The target is an HNH endonuclease from Hyphomicrobiales, and the binder is a nanobody. The site is a patch of helices, loops and a little strand, where aromatic and aliphatic side chains lie among charged ones.

Target sequence: MPKLRRLRDDAYNRQDGHCWYCGRLMSPADGIDSSRCTAEHLLPQCEGGKDKRDNVVAACWLCNSRRHRRKVPLSPEAYYIHVRALIAEGRWHVRCWMPDRILS

Starting nanobody: QVQLQESGGGLVQPGGSLRLSCAASGSTDSLYIMGWYRQDPGKGRELVALIFRSGVTDYAGSVKGRFTISRDNAKNTVYLEMSSLKPEDTAVYYCNARDAYNVRGEEGFWGQGTQVTVSS

The predicted pose of the binder on its target:
């Protein structure tokens, strides 16, 4: 859908190319690898989430796929916390910068 | 343009309590994540607690069970209730606020910091 693609690309640019969940640099959406950019709704469409700028972020395909494959569903915010906890423990398989290690 | 103003720091004895407040003003409609960081002299800032606009929270392991973050979206204010304070909690505490797209945090807004000192 052209609107969702524009929202994804806008989010990608506003995130400086970094995944919303794991923080790694993403490849373009038309790529084929696990780092490729995908659209992610903060409030899922099945829960009434809309295709709007304030509800669409960019996430790498791996993080998006892993969230949707979970046996116990996590909201995007809970998954954000989950992924970054695993990164801090060294239990996430892709290279990424440490979440919330931003030191002024 | 967002300005953040921290308050509530001070000197307290071990085992004591403090409540930090951080009021956001200006163009606050985009603020999605707010939180508290702290910094020891000569070290980097470390995350203490985060809170999303929805109320979902996360805590550093060293403060979990002792600190509580909360926010009042109508007042654009975030709070940190600190209890069972220890000397190692001594630091400058900084409020941070950011939109949903600041995944690295470098472009977020920061307060000027408030000193918390836990000493006999």
């Amino acid at each position: 859908m052209p609107k969702l693609r524009r929202l994804r690309d806008d989010a990608y640019n506003r995130q400086d190319g970094h995944c919303w969940y794991c923080g790694r640099l993403m490849s373009p959406a038309d790529g084929i690898d696990s780092s490729r950019c995908t659209a992610e709704h903060l409030l899922p469409q099945c829960e009434g989430g809309k295709d709007k700028r304030d509800n669409v972020v960019a996430a790498c395909w791996l993080c998006n796929s892993r969230r949707h494959r979970r046996k116990v569903p996590l909201s995007p915010e809970a998954y954000y916390i989950h992924v970054r906890a695993l990164i801090a423990e060294g239990r996430w398989h892709v290279r990424c910068w440490m979440p919330d290690r931003i030191l002024s | 343009q967002v300005q953040l103003q921290e308050s509530g720091g001070g000197l307290v004895q071990p085992g004591g309590s403090l409540r930090l407040s951080c009021a956001a003003s200006g163009s606050t409609d985009s603020l999605y994540i707010m939180g508290w960081y702290r910094q020891d002299p000569g070290k980097g800032r470390e995350l203490v607690a985060l809170i999303f606009r929805s109320g979902v929270t996360d805590y550093a392991g060293s403060v979990k069970g002792r600190f509580t973050i909360s926010r009042d979206n109508a007042k654009n204010t975030v709070y940190l209730e600190m209890s069972s304070l220890k000397p190692e909690d001594t630091a400058v505490y900084y409020c941070n606020a950011r939109d949903a797209y600041n995944v690295r945090g470098e472009e977020g807004f920061w307060g000027q910091g408030t000193q918390v000192t836990v000493s006999s």

Every structure and binding outcome here is computed rather than measured. Numbering is sequential along each chain and follows no antibody scheme.

In the starting model, the binder's Tyr32 in CDR1 and Phe52, Ser54 and Val56 in CDR2 gather around target Glu77. CDR3 runs past target Trp20 and reaches Arg14, Gln15 and His18, while the framework touches the target's C-terminal tail. This design serves as the first lead.

Introducing F52N, R104Y and E107H into the binder greatly decreases its predicted affinity. In the current lead, Phe52 rests against target Glu77, Tyr80 and Ile81. In CDR3, Arg104 touches target His18 and forms a salt bridge with target Asp16, which also has the binder's like-charged Glu107 nearby. The variant cannot be placed reliably. Losing the phenyl ring and the salt bridge could both hurt, but their effects are not separable.

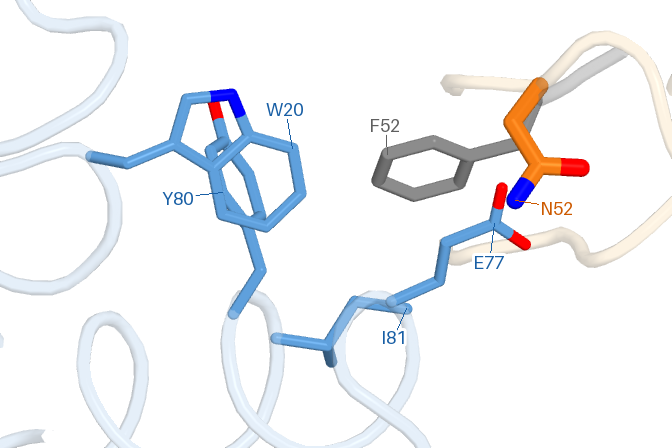
F52N is overlaid on the earlier pose, with the old side chain gray, the new one orange, and target Trp20, Glu77, Tyr80 and Ile81 blue. These views use one predicted model apiece and draw its polar contacts as dashes; only those that persist from model to model count as bonds in the text.

With Y32F, D58E and E107S, predicted binding deteriorates sharply versus the current lead. Binder Tyr32 lies against target Trp20, Leu42 and Glu77 and hydrogen-bonds to that glutamate, which a phenylalanine side chain cannot do. The other replacements lengthen CDR2's Asp58 beside target Ile81 and remove a negative charge near target Asp16. No dependable pose emerges, so the missing hydroxyl is only a suspect.

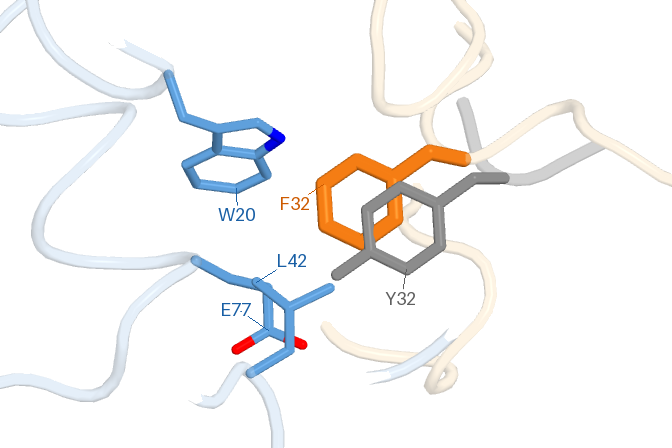
Y32F is shown with target Trp20, Leu42 and Glu77.

V103W is worth a look, because it impairs predicted binding. In CDR3, Val103 contacts target Gln15, His18 and Trp20, and its backbone hydrogen-bonds to target Arg84. Tryptophan keeps most of this, reaches target Gly23, and adds hydrogen bonds to target Tyr80 and the Gln15 backbone. However, it gives up Trp20, and binder Arg104 leaves His18. Those losses may outweigh the additions. The starting design remains the current lead.

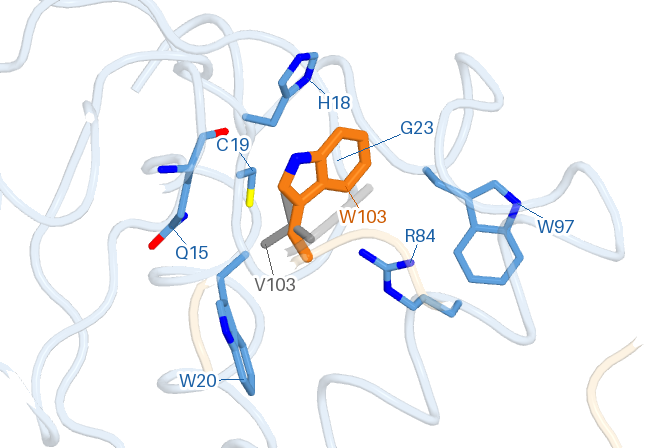
V103W is shown among target Gln15, His18, Trp20, Gly23, Arg84 and Trp97.

Introducing Y101Q, R104V and E106L into CDR3 decreases modelled affinity. Binder Tyr101 lies against target Ala11, Arg14, Gln15 and Val57 and hydrogen-bonds to the target backbone at Arg53 and Val56. Glutamine gains a hydrogen bond to Arg14 but loses Val57 and Arg53. Binder Val104 cannot keep the salt bridge to target Asp16, and Leu106 only grazes target Ile102. Binder Val103 also exchanges target Gln15, His18 and Arg84 for Tyr80, so the cost may be spread along the loop.

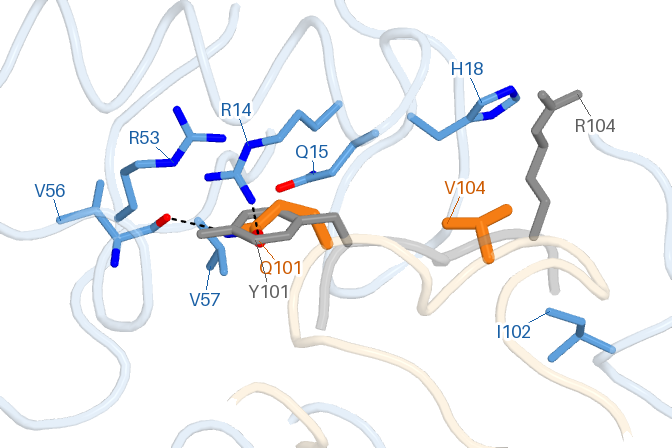
Y101Q and R104V appear with target Arg14, Gln15, His18, Arg53, Val56 and Val57.

With F52Y, D58Q and A100W, computed binding falls far below that of the current lead. The binder's Phe52 and Asp58 both touch target Ile81, and the Ala100 backbone in CDR3 hydrogen-bonds to target Trp20. An added hydroxyl and a bulky indole might crowd these spots, but there is no trustworthy pose in which to check.

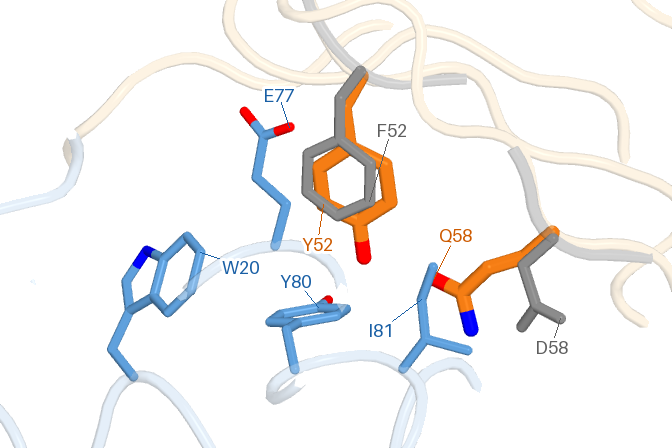
F52Y and D58Q are overlaid on the earlier pose beside target Trp20, Glu77, Tyr80 and Ile81.

D99E deserves a look, because it improves predicted binding. This CDR3 replacement lengthens the side chain and keeps its charge, and neither residue holds a lasting contact with the target. Elsewhere, binder Val103 loses target Trp20, and binder Arg104 loses target Asp16 and His18. The contacts do not explain the gain. The variant becomes the current lead.

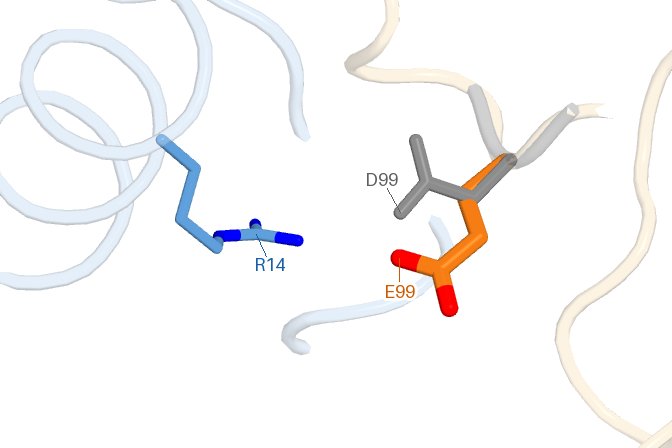
D99E is shown with target Arg14.

Introducing D58G, A100H and V103W increases the binder's predicted affinity. Binder Gly58 gives up a salt bridge that aspartate makes with target Arg101 in the current lead, and only brushes target Ile81. His100 keeps the backbone hydrogen bond to target Trp20, meets target Leu42 and Asp54, and hydrogen-bonds to the backbone of target Arg53, a mixed setting that plausibly suits a polar ring. Trp103 spreads over target Gln15, His18, Trp20, Gly23 and Trp97, with hydrogen bonds to the target's Gln15 backbone, Tyr80 and Arg84.

The binder shifts, and its framework residues Tyr37, Arg45 and Leu47 lose contacts with the target's tail. Since V103W alone is unfavorable in the starting design, the indole may need this altered setting, though no single replacement can take the credit. All three are carried forward.

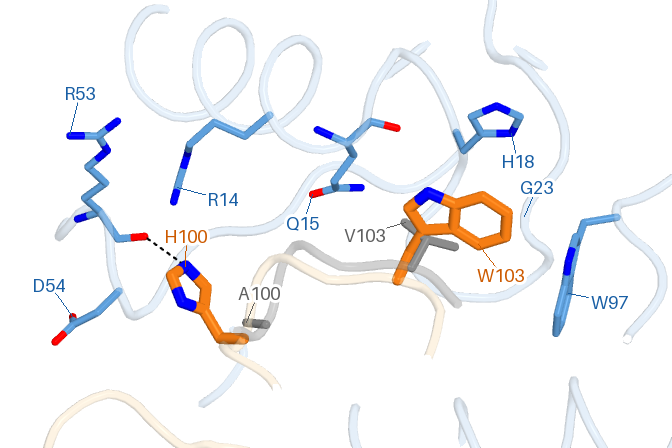
V103W and A100H appear with target Gln15, His18, Gly23, Arg53, Asp54 and Trp97.

With F52E, W103Y and R104K, modelled binding deteriorates severely versus the current lead. Binder Phe52 now contacts target Trp20 as well as Glu77, Tyr80 and Ile81, so glutamate would bring a negative charge into a largely nonpolar patch beside another acid. Tyrosine offers less surface than the binder's Trp103, while lysine replaces an arginine that merely skims target Trp97. The variant has no reliable pose, leaving these explanations tentative.

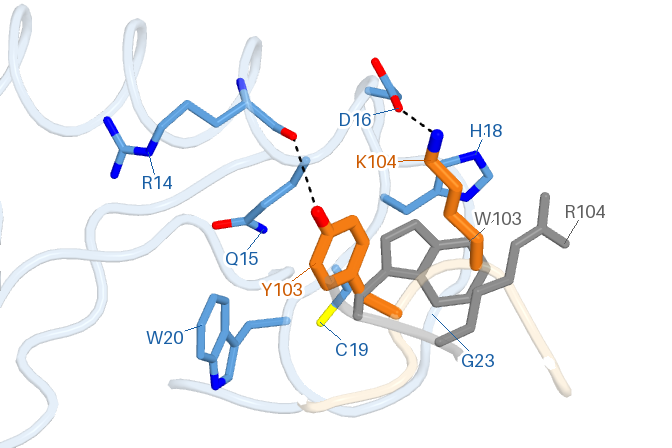
W103Y and R104K are shown near target Gln15, Asp16, His18, Trp20 and Gly23.

The combination D29S, N102S and G105P is worth noting, because it hardly moves predicted binding. None of the original residues, in CDR1 and CDR3, engages the target steadily. Binder Ser102 just brushes target Trp20, binder Pro105 grazes target Asp100, and binder Ser29 makes no lasting contact. These positions appear tolerant, and the current lead stays.

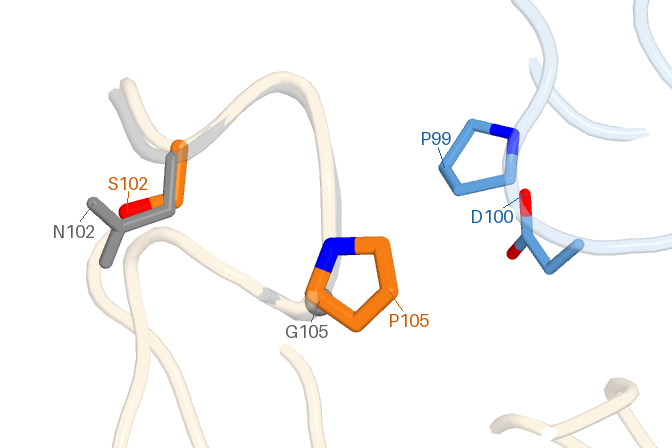
G105P and N102S are shown with target Pro99 and Asp100.

Introducing L50Y, F52I and V56T into CDR2 greatly decreases computed affinity. Binder Leu50 rests on target Ile81 and Val56 on target Glu77, both partners of Phe52 too. The variant enlarges the leucine, makes the valine polar and exchanges the flat ring for a branched chain. Its placement is uncertain, but a disrupted fit against the target helix is a reasonable inference.

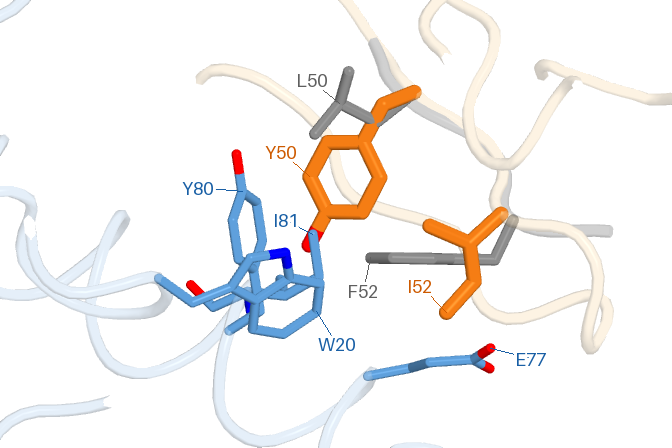
F52I and L50Y are overlaid on the earlier pose with target Trp20, Glu77, Tyr80 and Ile81.

With F52N, H100N and Y101E, predicted binding drops steeply versus the current lead. Each replacement removes a binder ring from the interface: Phe52 from around target Tyr80, His100 from target Leu42 and Asp54, and Tyr101 from target Arg14. Glutamate could in principle pair with that arginine, but no convincing complex emerges. Smaller polar groups may be unable to make up the lost packing.

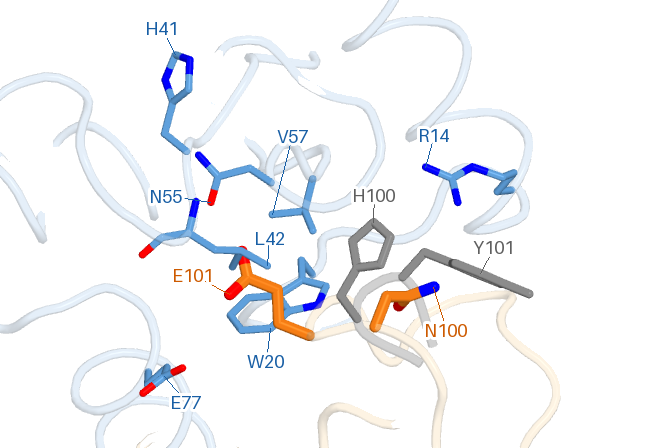
H100N and Y101E are overlaid on the earlier pose near target Arg14, Trp20, Leu42 and Val57.

G105P alone merits a look, because it leaves modelled binding about where it is. Neither glycine nor proline makes a persistent target contact here. CDR3 seems to accept the stiffer backbone without clear benefit, and the replacement is not kept.

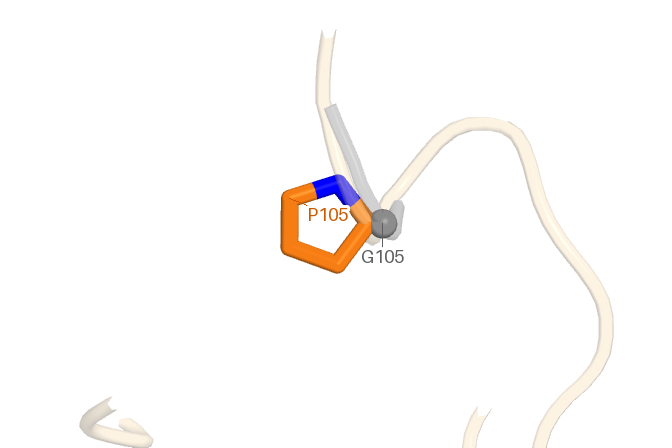
G105P is shown with no target residue close enough to draw.

Introducing Y32M into the binder sharply decreases its predicted affinity. Methionine still touches target Leu42 but loses both the packing and the hydrogen bond that tyrosine makes with target Glu77. The binder shifts, and new contacts from its Tyr101 to target Ala11 and Arg53 do not compensate. This isolated replacement suggests that hydrophobic bulk is insufficient at position 32, consistent with the earlier variant containing Y32F.

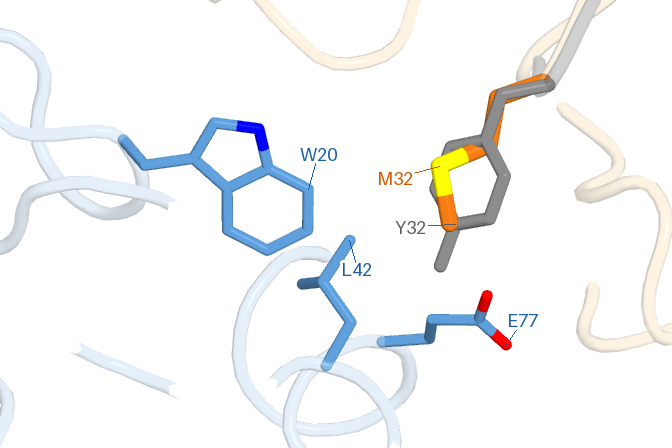
Y32M is shown beside target Trp20, Leu42 and Glu77.

With E99D, N102S and G105P, predicted binding improves over the current lead. The restored binder Asp99 forms a salt bridge with target Arg14, and binder Tyr101 gains target Ala11. Ser102 and Pro105 have no steady partners on the target. Their earlier neutral showing points to the salt bridge as the likely cause, although E99D is not tested alone. Glutamate does better in the starting design, so the preferred length seems to depend on the pose. All three replacements enter the current lead.

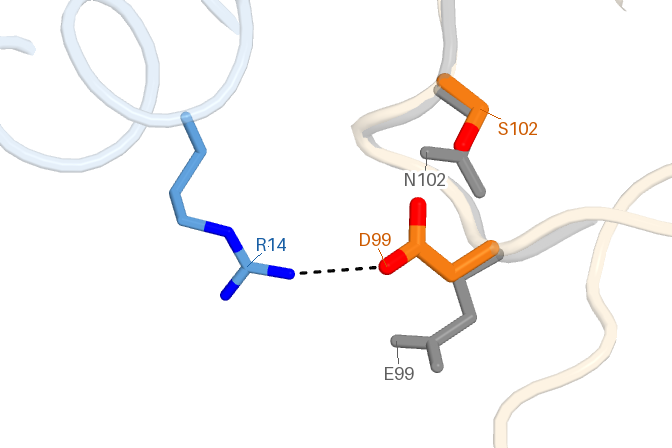
E99D and N102S are shown with target Arg14.

The set Y32I, W103P and G108N is worth a look, because it severely impairs computed binding. Binder Ile32 touches target Trp20 in place of Leu42 and Glu77. Pro103 contacts only target Gln15 and Asp16, losing tryptophan's broad coverage and hydrogen bonds, and Asn108 in CDR3 holds no contact. The binder moves, gaining contacts with target Tyr80 and Arg84, while its Phe52 and His100 both lose target Trp20. Removing two aromatic anchors probably unsettles their neighbors.

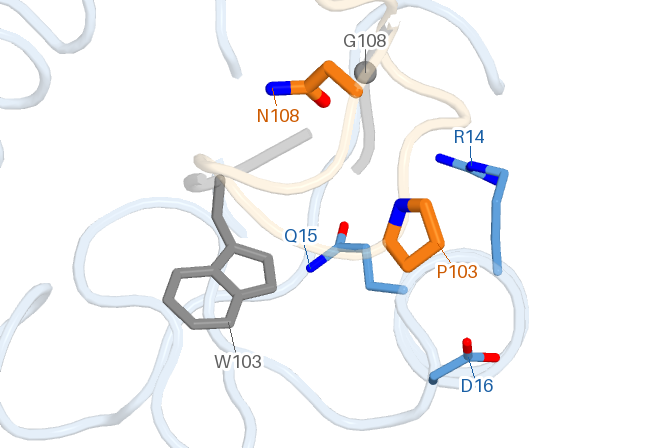
W103P and G108N appear with target Arg14, Gln15 and Asp16, the old binder overlaid on the new pose.

Introducing F52I, V56N and Y101R greatly lowers the binder's expected affinity. The variant again removes the ring at position 52 and puts an amide where valine meets target Glu77. Binder Tyr101 lies against target Ala11 and Arg14, so arginine there could face charge repulsion. Without a credible pose, the loss cannot be divided among them.

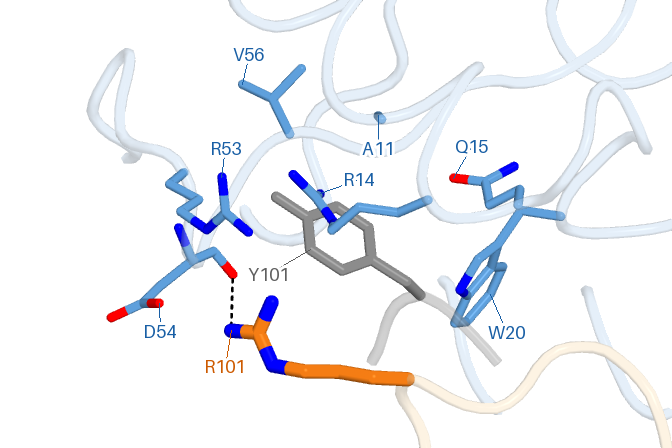
Y101R is shown among target Ala11, Arg14, Gln15, Arg53 and Asp54.

With H100A, W103V and P105G, all returns to starting residues, modelled binding deteriorates versus the current lead. Binder Ala100 keeps only the backbone hydrogen bond to target Trp20. Val103 retains target Gln15, Trp20 and Arg84 but loses His18, Gly23, Tyr80 and Trp97, while Gly105 grazes target Asp100. The pose shifts, and binder Tyr101 regains target Arg53, Val56 and Val57 without making up the difference. Since G105P alone has little effect, the loss probably comes from positions 100 and 103.

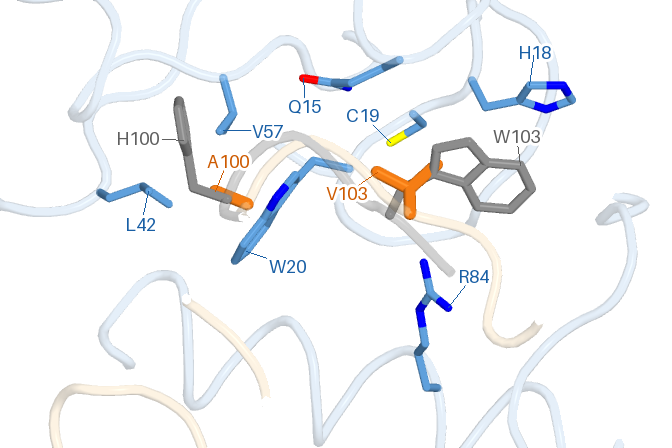
W103V and H100A appear with target Gln15, His18, Trp20, Leu42, Val57 and Arg84.

The best design overall carries D58G, A100H, N102S, V103W and G105P, with position 99 back at aspartate. It is predicted to bind far better than the starting nanobody, and its interface is modelled with confidence.

Final nanobody: QVQLQESGGGLVQPGGSLRLSCAASGSTDSLYIMGWYRQDPGKGRELVALIFRSGVTGYAGSVKGRFTISRDNAKNTVYLEMSSLKPEDTAVYYCNARDHYSWRPEEGFWGQGTQVTVSS

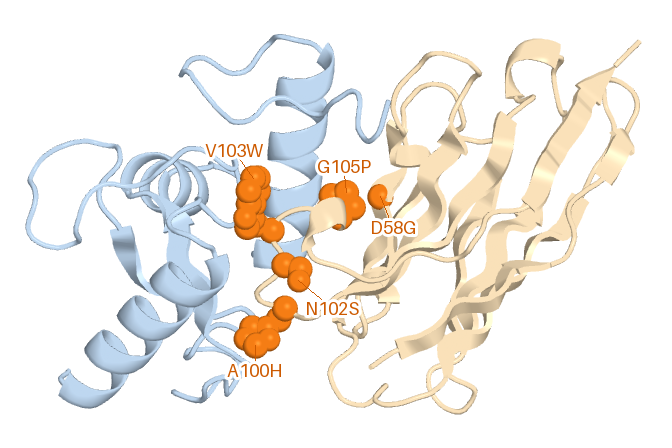
The whole final complex has the target in pale blue, the binder in pale orange, and side chains that differ from the start as orange spheres.

The predictions favor a binder that surrounds target Glu77 with packing and neutral hydrogen-bond donors, supplied by Tyr32, Ser54 and Val56. Tyrosine at 32 has the most direct support. Alongside, binder Leu50 covers target Ile81, and Phe52 sets a nonpolar ring against target Trp20, Glu77, Tyr80 and Ile81. Every variant replacing Phe52 fares far worse, though each includes other replacements.

In CDR3, the predictions favor histidine at 100, reaching target Leu42, Arg53 and Asp54, together with tryptophan at 103, covering the target surface around Gln15, His18 and Trp97. That pair is only seen alongside binder Gly58. In this pose, aspartate at 99 and tyrosine at 101 suit target Arg14, one through charge and the other through packing. Binder positions 102 and 105 tolerate the replacements tried, while Glu106 and Glu107 remain near the like charges of target Asp100 and Asp16, with no demonstrated gain from removing them.

The models argue against stripping the rings from binder positions 32, 52 and 101, shrinking positions 100 and 103 together, or assuming that a larger side chain helps regardless of its neighbors and the pose.